# Mutating an antibody Fv against glutaredoxin

The antibody covered a mixed surface on a glutaredoxin from Pentapetalae: charged helical faces, a loop bearing a tryptophan, and nonpolar side chains where a strand meets helices. All structures and binding outcomes described here were computed, not measured.

Target sequence: MGTDVKLRADSAIDRLVKENKVVAFIKGSRSAPLCGFSQRVVGILENQGVDYESVDVLDEGYNSGLRETLKKYSNWPTFPQIFVNGELLGGFDILSSMQEKGELSSLSKK

Starting Fv: VH: QVQLQQSGPELVKPGASVKISCKASGYIFIAFFMSWVKQRPGEGPEWIGRIRPLNGDTSSTGKFKDKATLTADKSSNTAYIHLSSLTSEDSAVYFCARDSKTHGFTYWGQGTTLTVSS VL: DIQMTQSPASLSASVGEAVTITCRLSENVDKLLAWYQQKQGKSPQLLVYRASNLREGVPSRFSGSGSGTQFSLKINSLQPEDFGTYYCQHISRTPLTFGGGTKLEIK

Structure prediction before any mutation:
């Protein structure tokens, strides 16, 4: 039972990050982030007008176990996690540094 | 297009030091670790260590701890490996590689041949 | 450190044949294993990531499989350009060690 859910969760993550240019795994929703780093990431993405999918890793009713599955999947222990073109780009510190360097427009291109 | 352009070949005497550069382009430099790999003739690749350009954090094997120092310059998108107290055992090709957390080493530099000769 | 045993160390095969290369690890790495091809005098090139995902542009005759501690790379219908040396590598935790390699030669 747990093995089947874990395997299904891995394939679902693969599909999501391959099929969408930008995917943001955050704490809370894009309309109501639940942590400061997730709020700041959402702020950057919304201000730049990035077309992205968001996933609430704290929604245990809908996304049970996703937070721990993602840590293993991405080999990275913290959130938010921003995937671009199927690869983990980083979280708030990466987006903040991209903003400082004027590189955010790369997220809005195909 | 992602490119990793390494500095040219080095011929040096034992006891010297050398610094090899790896200039990255075509991707967000700070978002990926940069790994360095040693390969002697006829042998497989040997991982030296990696650096996180965002903050300068490094990790390396014990074998290379006192031999190699890894640095990165975010402003020039360039990573460096500094090799010290060179001996003939350090003669090899050295590669930089873009180190993806999920995909492995997705792009490699062309390699830099180091020859340590008396 | 995670010990990696790659087999066979060398292999001779003809164009059109299928071959399988294996990689065994001393510790579980889930799917965090990559396969590389290296031609003489060139840099390694990524073929497979996360055990079974082909890198864009890699021909479909290549396939990777496995998880945990045992992994395989299969090449169906060998082509002349497939000869070279193949390496597995885990990326679970540092050190990011490579397998010993499999030299694939034309018979």
């Amino acid at each position: 039972m747990g093995t089947d859910v874990k395997l299904r969760a891995d394939s679902a993550i693969d599909r999501l990050v391959k099929e969408n240019k930008v995917v943001a795994f955050i704490k809370g929703s894009r309309s109501a982030p639940l942590c400061g780093f997730s709020q700041r990431v959402v702020g950057i993405l919304e201000n730049q007008g990035v077309d992205y999918e968001s996933v609430d890793v704290l929604d245990e009713g809908y996304n049970s176990g996703l937070r721990e599955t993602l840590k293993k999947y991405s080999n990275w222990p913290t959130f938010p996690q921003i995937f671009v073109n199927g690869e983990l780009l980083g979280g708030f510190d990466i987006l903040s540094s991209m903003q400082e360097k004027g590189e955010l427009s790369s997220l809005s291109k195909k | 297009q992602v490119q990793l352009q390494q500095s040219g070949p080095e011929l040096v005497k034992p006891g010297a030091s050398v610094k090899i550069s790896c200039k990255a382009s075509g991707y967000i430099f700070i978002a990926f670790f940069m790994s360095w790999v040693k390969q002697r003739p006829g042998e497989g690749p040997e991982w030296i260590g990696r650096i996180r350009p965002l903050n300068g954090d490094t990790s390396s094997t014990g074998k290379f701890k006192d031999k190699a120092t890894l640095t990165a310059d975010k402003s020039s998108n360039t990573a460096y490996i500094h090799l010290s107290s060179l001996t003939s055992e350090d003669s090899a090709v050295y590669f930089c590689a873009r180190d993806s957390k999920t995909h492995g080493f997705t792009y490699w530099g062309q390699g830099t041949t180091l020859t340590v000769s008396s | 450190d995670i010990q990696m045993t790659q087999s066979p160390a060398s292999l001779s095969a003809s164009v059109g044949e299928a071959v399988t290369i294996t990689c065994r690890l001393s510790e579980n790495v889930d799917k965090l294993l990559a396969w590389y091809q290296q031609k003489q005098g060139k840099s390694p090139q990524l073929l497979v990531y996360r055990a079974s995902n082909l890198r864009e542009g890699v021909p479909s005759r290549f396939s990777g499989s496995g998880s945990g501690t045992q992994f395989s790379l299969k090449i169906n219908s060998l082509q002349p350009e497939d000869f070279g040396t193949y390496y597995c590598q885990h990326i679970s935790r540092t050190p990011l060690t490579f397998g010993g390699g499999t030299k694939l030669e034309i018979k």

Numbering is sequential along each chain. Antibody residues are marked heavy or light, and all others belong to the target.

## Mutant 1

Leucine went in place of heavy Ala31 (CDR-H1), which rested on Leu89, and glutamate in place of light Asp30 (CDR-L1), which grazed Lys6 and Lys72. Computed binding went down sharply. No reliable complex emerged, though crowding by the larger leucine was one possible cause.

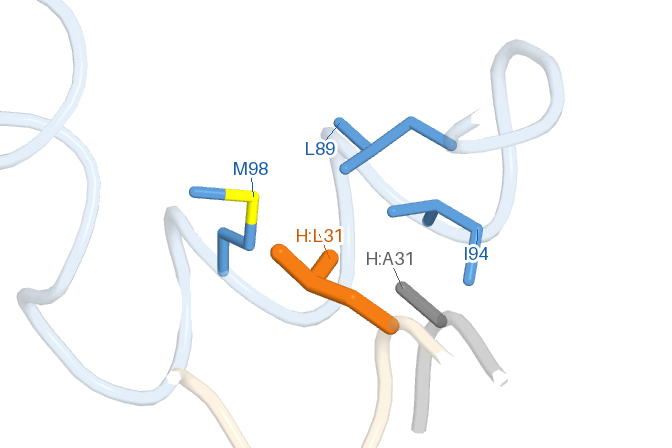
Leucine in place of heavy Ala31 near Leu89, Ile94 and Met98, with the old side chain gray, the new one orange and target residues blue. Here and below, any dashes link polar atoms that lie close in one sampled model; the text goes by what most predictions agree on, which may be fewer bonds.

## Mutant 2

This mutant had phenylalanine in place of heavy Ile30, which touched Ser97, and leucine and histidine in place of light Arg50 and Asn53 (CDR-L2). The arginine lay against Tyr73 and hydrogen-bonded to its backbone; the asparagine skimmed Asp14 and Lys18. It scored far below the start. Its placement was too uncertain to show why.

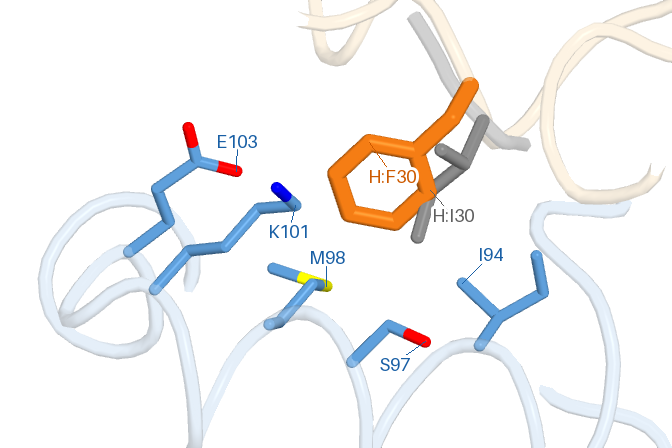
Phenylalanine in place of heavy Ile30, near Ser97 and Met98.

## Mutant 3

Glycine, phenylalanine and leucine went in place of heavy Ala31, Arg52 (CDR-H2) and Lys101 (CDR-H3). The alanine had contacted Leu89, the arginine Trp76 and Asp93, and the lysine Trp76 and Leu88. The set was expected to reduce affinity. Glycine made only glancing contact, phenylalanine met Ile94, and leucine kept Trp76. Losing the arginine's salt bridge to Asp93 plausibly contributed.

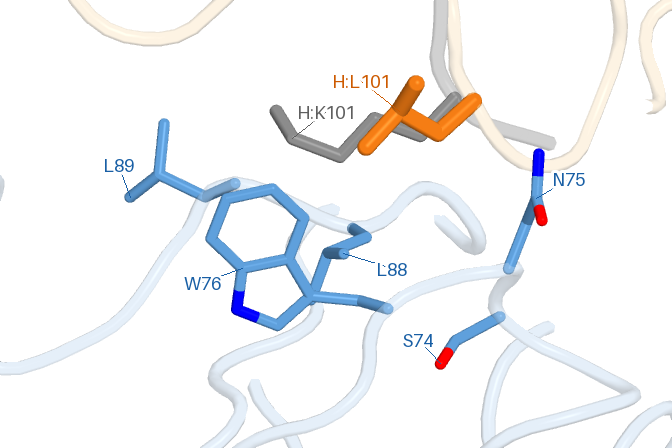
Leucine in place of heavy Lys101, near Trp76 and Leu88.

## Mutant 4

The mutations were leucine in place of heavy Phe33, which sat against Trp76, and lysine in place of heavy Leu54, which touched Asp93 and Ile94. They were predicted to be very harmful. With no dependable model of the complex, lost aromatic packing remained only a guess.

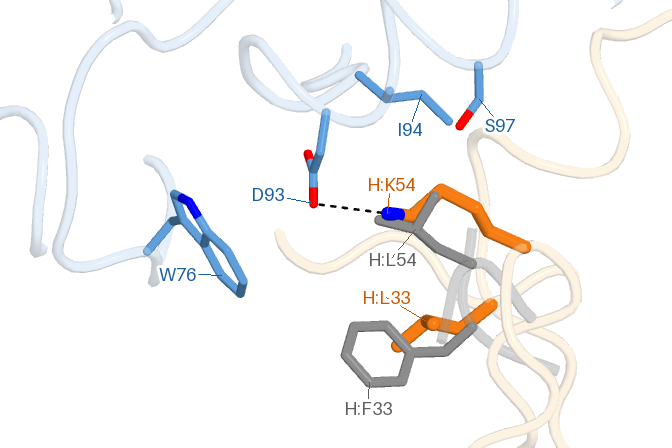
Lysine and leucine in place of heavy Leu54 and Phe33, near Trp76, Asp93 and Ile94.

## Mutant 5

Phenylalanine went in place of heavy Leu54, beside Asp93 and Ile94; glutamine in place of heavy Arg98, salt-bridged to Glu87; and isoleucine in place of light Leu32, against Asn75. Computed binding went down steeply, and the Fv could not be placed reliably. Neutral glutamine cannot form that salt bridge, which may have mattered.

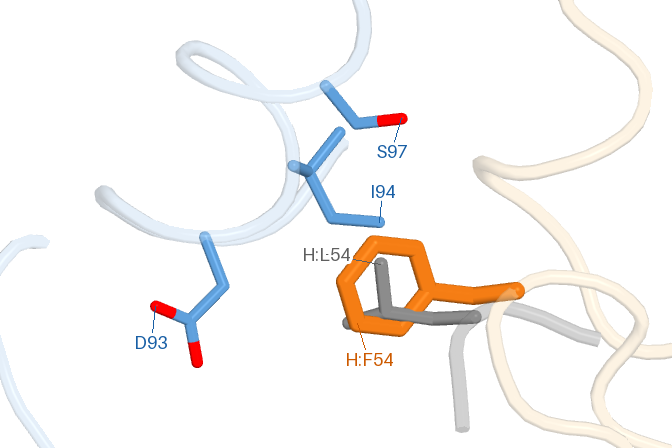
Phenylalanine in place of heavy Leu54, near Asp93, Ile94 and Ser97.

## Mutant 6

Leucine and methionine went in place of heavy Ile28 and Ile30, which together covered Leu89, Ser97, Met98 and Glu103. Asparagine went in place of light Arg50, a partner of Tyr73. The combination was expected to hurt greatly. No trustworthy contacts were available to explain it.

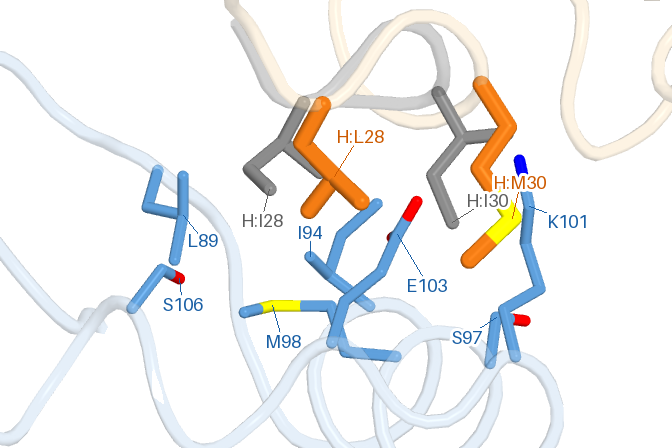
Leucine and methionine in place of heavy Ile28 and Ile30, overlaid on the earlier pose near Leu89 and Met98.

## Mutant 7

This mutant carried tryptophan in place of heavy Phe32, which leaned on Glu87, and serine in place of light Asn53, which brushed Asp14 and Lys18. It scored far below the start. Tryptophan hydrogen-bonded to Glu87 and reached Leu89, while serine stayed peripheral. Heavy Arg52 lost its contact with Trp76, but the contacts did not clearly account for so large a drop.

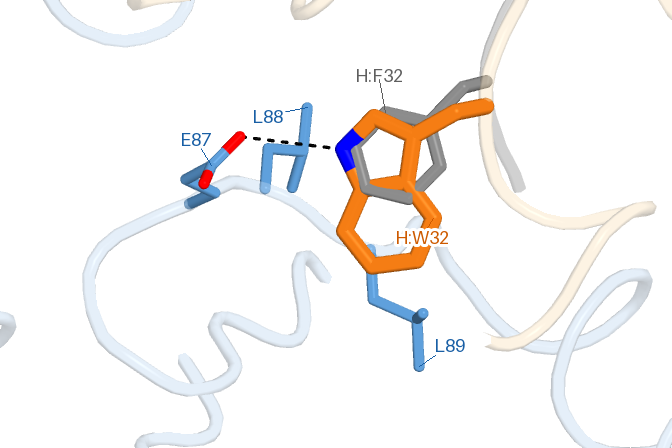
Tryptophan in place of heavy Phe32, near Glu87 and Leu89.

## Mutant 8

Serine went in place of heavy Lys101, which lay along Trp76 and Leu88, and arginine in place of light Lys31, which had no lasting contact. Computed binding went up, and both mutations were carried forward. Serine hydrogen-bonded to the Ser74 backbone, neighboring heavy Thr102 gained contact with Phe83, and arginine just reached Asp10. A small polar side chain may have fitted beside the target loop better than lysine.

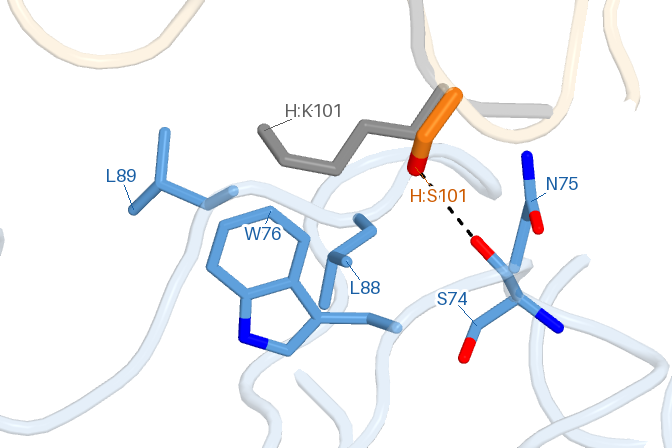
Serine in place of heavy Lys101, near Ser74, Trp76 and Leu88.

## Mutant 9

Tyrosine went in place of heavy Ile28, which touched Leu89, Met98 and Glu103. Asparagines went in place of heavy Leu54, against Asp93 and Ile94, and heavy Thr106, which grazed Glu87. Together they were expected to enhance affinity, and this became the best design so far.

Tyrosine kept the old contacts, extended to Leu107 and hydrogen-bonded to Ser106. Heavy Asn54 retained Ile94 and hydrogen-bonded to Ser97, as heavy Asn106 did to Glu87. Broader packing and added polar bonds probably helped, though no mutation was tested alone.

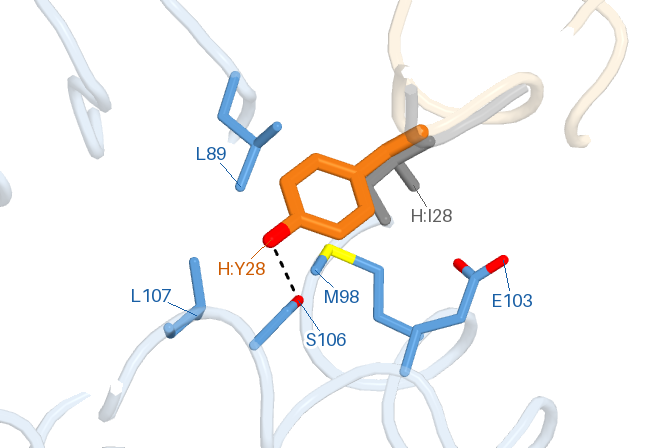
Tyrosine in place of heavy Ile28, near Met98, Ser106 and Leu107.

## Mutant 10

Isoleucine went in place of heavy His103, against Glu87; alanine in place of light Leu32, against Asn75; and phenylalanine in place of light Asn53, by then hydrogen-bonded to Asp14. The set was predicted to be helpful, and all three were kept.

Isoleucine stayed on Glu87, alanine made no stable contact, and phenylalanine spread across Asp10, Ser11 and Asp14. Heavy Phe32 also gained Leu89. Extra packing may have outweighed the hydrogen bonds lost from heavy Ser100 to Glu87 and from light Arg50 to Tyr73.

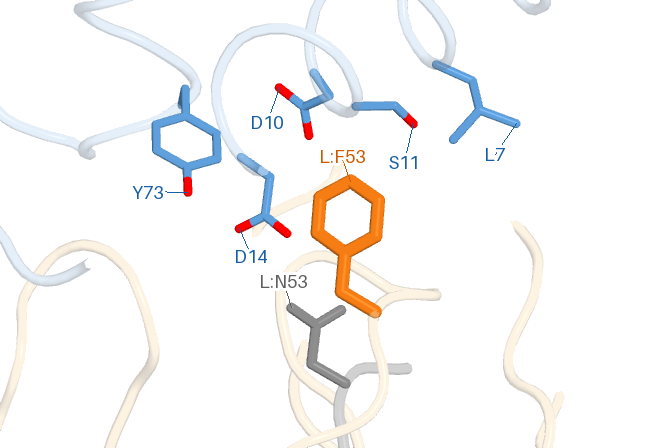
Phenylalanine in place of light Asn53, near Asp10, Ser11 and Asp14.

## Mutant 11

Glycine and tyrosine went in place of heavy Ala31 and Phe32, which together covered Glu87 and Leu89. Asparagine went in place of light Phe53, which spanned Asp10, Ser11 and Asp14. The mutant scored far below the best design so far. Glycine and asparagine scarcely reached the target, and tyrosine kept only Glu87, suggesting that packing had thinned in both regions.

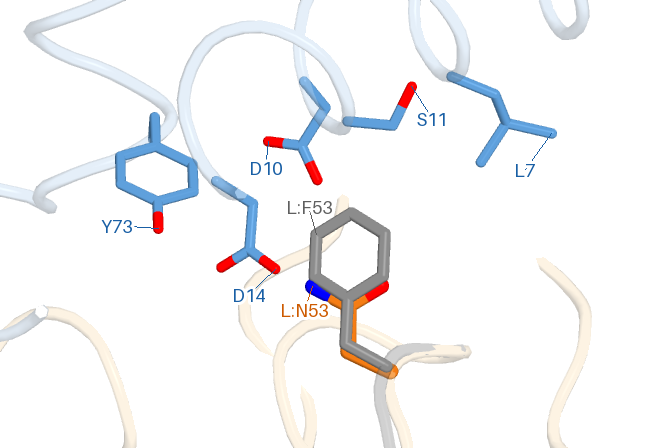
Asparagine in place of light Phe53, near Asp10, Ser11 and Asp14.

## Mutant 12

Tryptophan went in place of heavy Tyr28, on the patch around Met98 and Ser106, and lysine in place of light Arg50, which now engaged Asp10, Lys72 and Tyr73. The pair was expected to hurt. Tryptophan kept the Ser106 hydrogen bond and added Val84. Lysine bonded to the Lys72 and Tyr73 backbones but lacked arginine's salt bridge to Asp10. That loss, or heavy Phe32 leaving Leu89, could have been responsible.

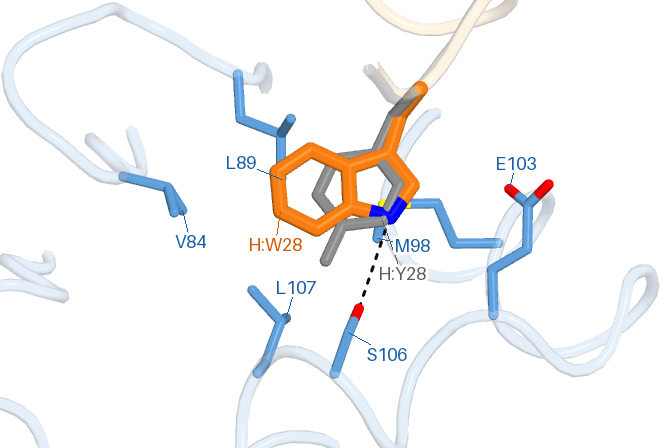
Tryptophan in place of heavy Tyr28, near Val84, Met98 and Ser106.

## Mutant 13

Tyrosine went in place of heavy Phe32, on Glu87 and Leu89; arginine in place of heavy Asn54, on Ile94 and Ser97; and asparagine in place of light Ser92, whose backbone bonded to Asn75. Computed binding went down markedly. Tyrosine and asparagine made only faint contact, while arginine shifted to Asp93 without the Ser97 hydrogen bond. Heavy Tyr28 and Phe33 also lost contacts, suggesting that CDR-H1 had loosened.

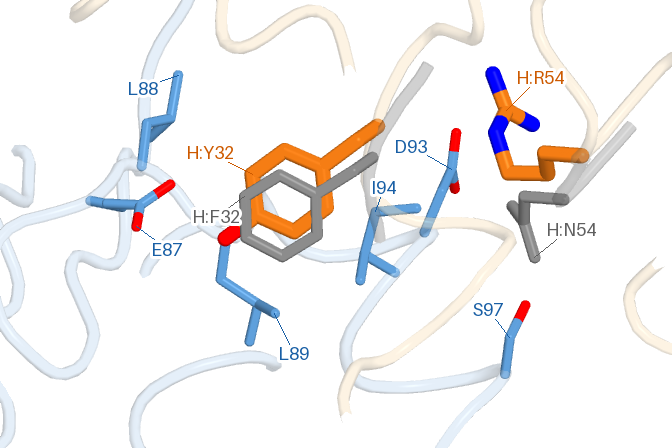
Arginine and tyrosine in place of heavy Asn54 and Phe32, near Glu87, Leu89 and Asp93.

## Mutant 14

Glutamate went in place of heavy Ser101, bonded to Ser74; phenylalanine in place of light Tyr49, a framework residue hydrogen-bonded to Asp14 and Lys18; and tyrosine in place of light Phe53, on the same helix. These were expected to reduce affinity greatly. The binding geometry was unresolved, but removing two hydrogen-bonding hydroxyls was a plausible cost.

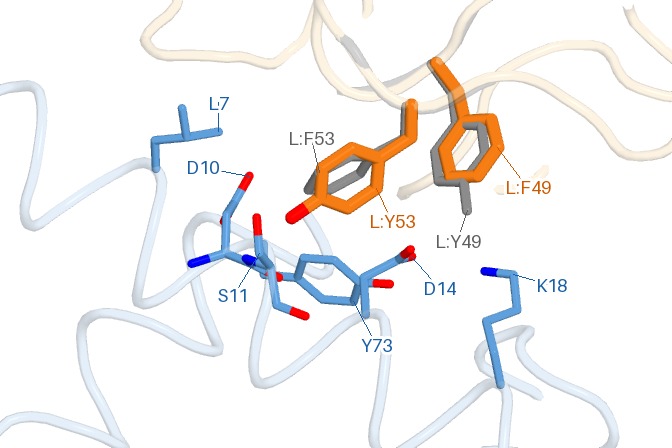
Tyrosine and phenylalanine in place of light Phe53 and Tyr49, overlaid on the earlier pose near Asp14 and Lys18.

## Mutant 15

Lysine went in place of heavy Tyr28, on the Met98 patch, with methionine and asparagine in place of light Arg31 and Arg50, both salt-bridged to Asp10. The mutations were predicted to be very harmful. No credible complex resulted; losing both salt bridges and putting a charge on a partly nonpolar patch were possible reasons.

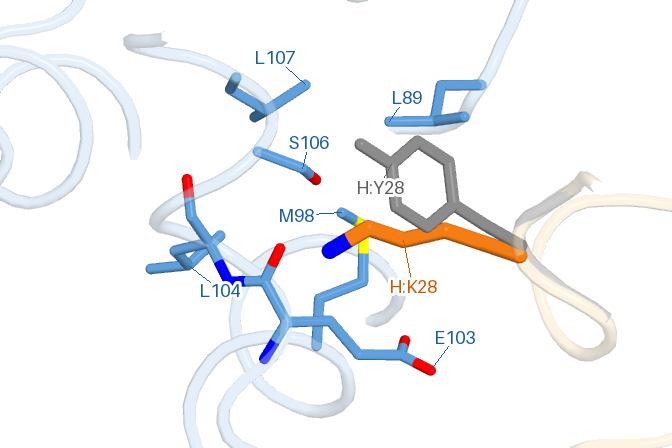
Lysine in place of heavy Tyr28, overlaid on the earlier pose near Leu89, Met98 and Leu107.

## The resulting design

Mutant 10 was the best overall and scored far above the start. Its accumulated mutations gave heavy Tyr28, Asn54, Ser101, Ile103 and Asn106, and light Arg31, Ala32 and Phe53.

Final Fv: VH: QVQLQQSGPELVKPGASVKISCKASGYYFIAFFMSWVKQRPGEGPEWIGRIRPNNGDTSSTGKFKDKATLTADKSSNTAYIHLSSLTSEDSAVYFCARDSSTIGFNYWGQGTTLTVSS VL: DIQMTQSPASLSASVGEAVTITCRLSENVDRALAWYQQKQGKSPQLLVYRASFLREGVPSRFSGSGSGTQFSLKINSLQPEDFGTYYCQHISRTPLTFGGGTKLEIK

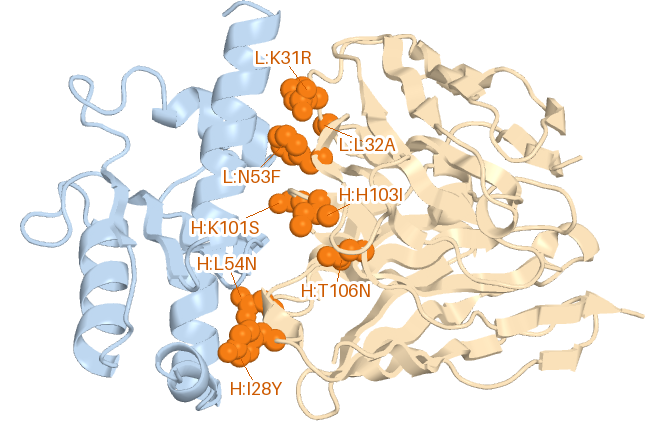
The final complex, with the target pale blue, the binder pale orange and side chains that differ from the start as orange spheres.

## What this target wants

The predictions favored aromatic packing bordered by polar bonds, although mutations always came in groups, so individual preferences remain inferences. The rings were heavy Tyr28 on Leu89, Met98 and Leu107, heavy Phe32 on Glu87 and Leu89, heavy Phe33 on Trp76, and light Phe53 along the Asp10 helix.

The favored design paired acidic residues with arginines: heavy Arg52 with Asp93, heavy Arg98 with Glu87, and light Arg31 and Arg50 with Asp10. Compact polar side chains at heavy 54, 101 and 106 supplied hydrogen bonds, as did light Tyr49.

The predictions disfavored combinations that removed those arginines, resized heavy Ala31, enlarged heavy Phe32, or put a long cationic or aromatic side chain at heavy 54. New contacts were not enough by themselves: both introduced tryptophans reached additional target residues, yet their mutants lost computed binding.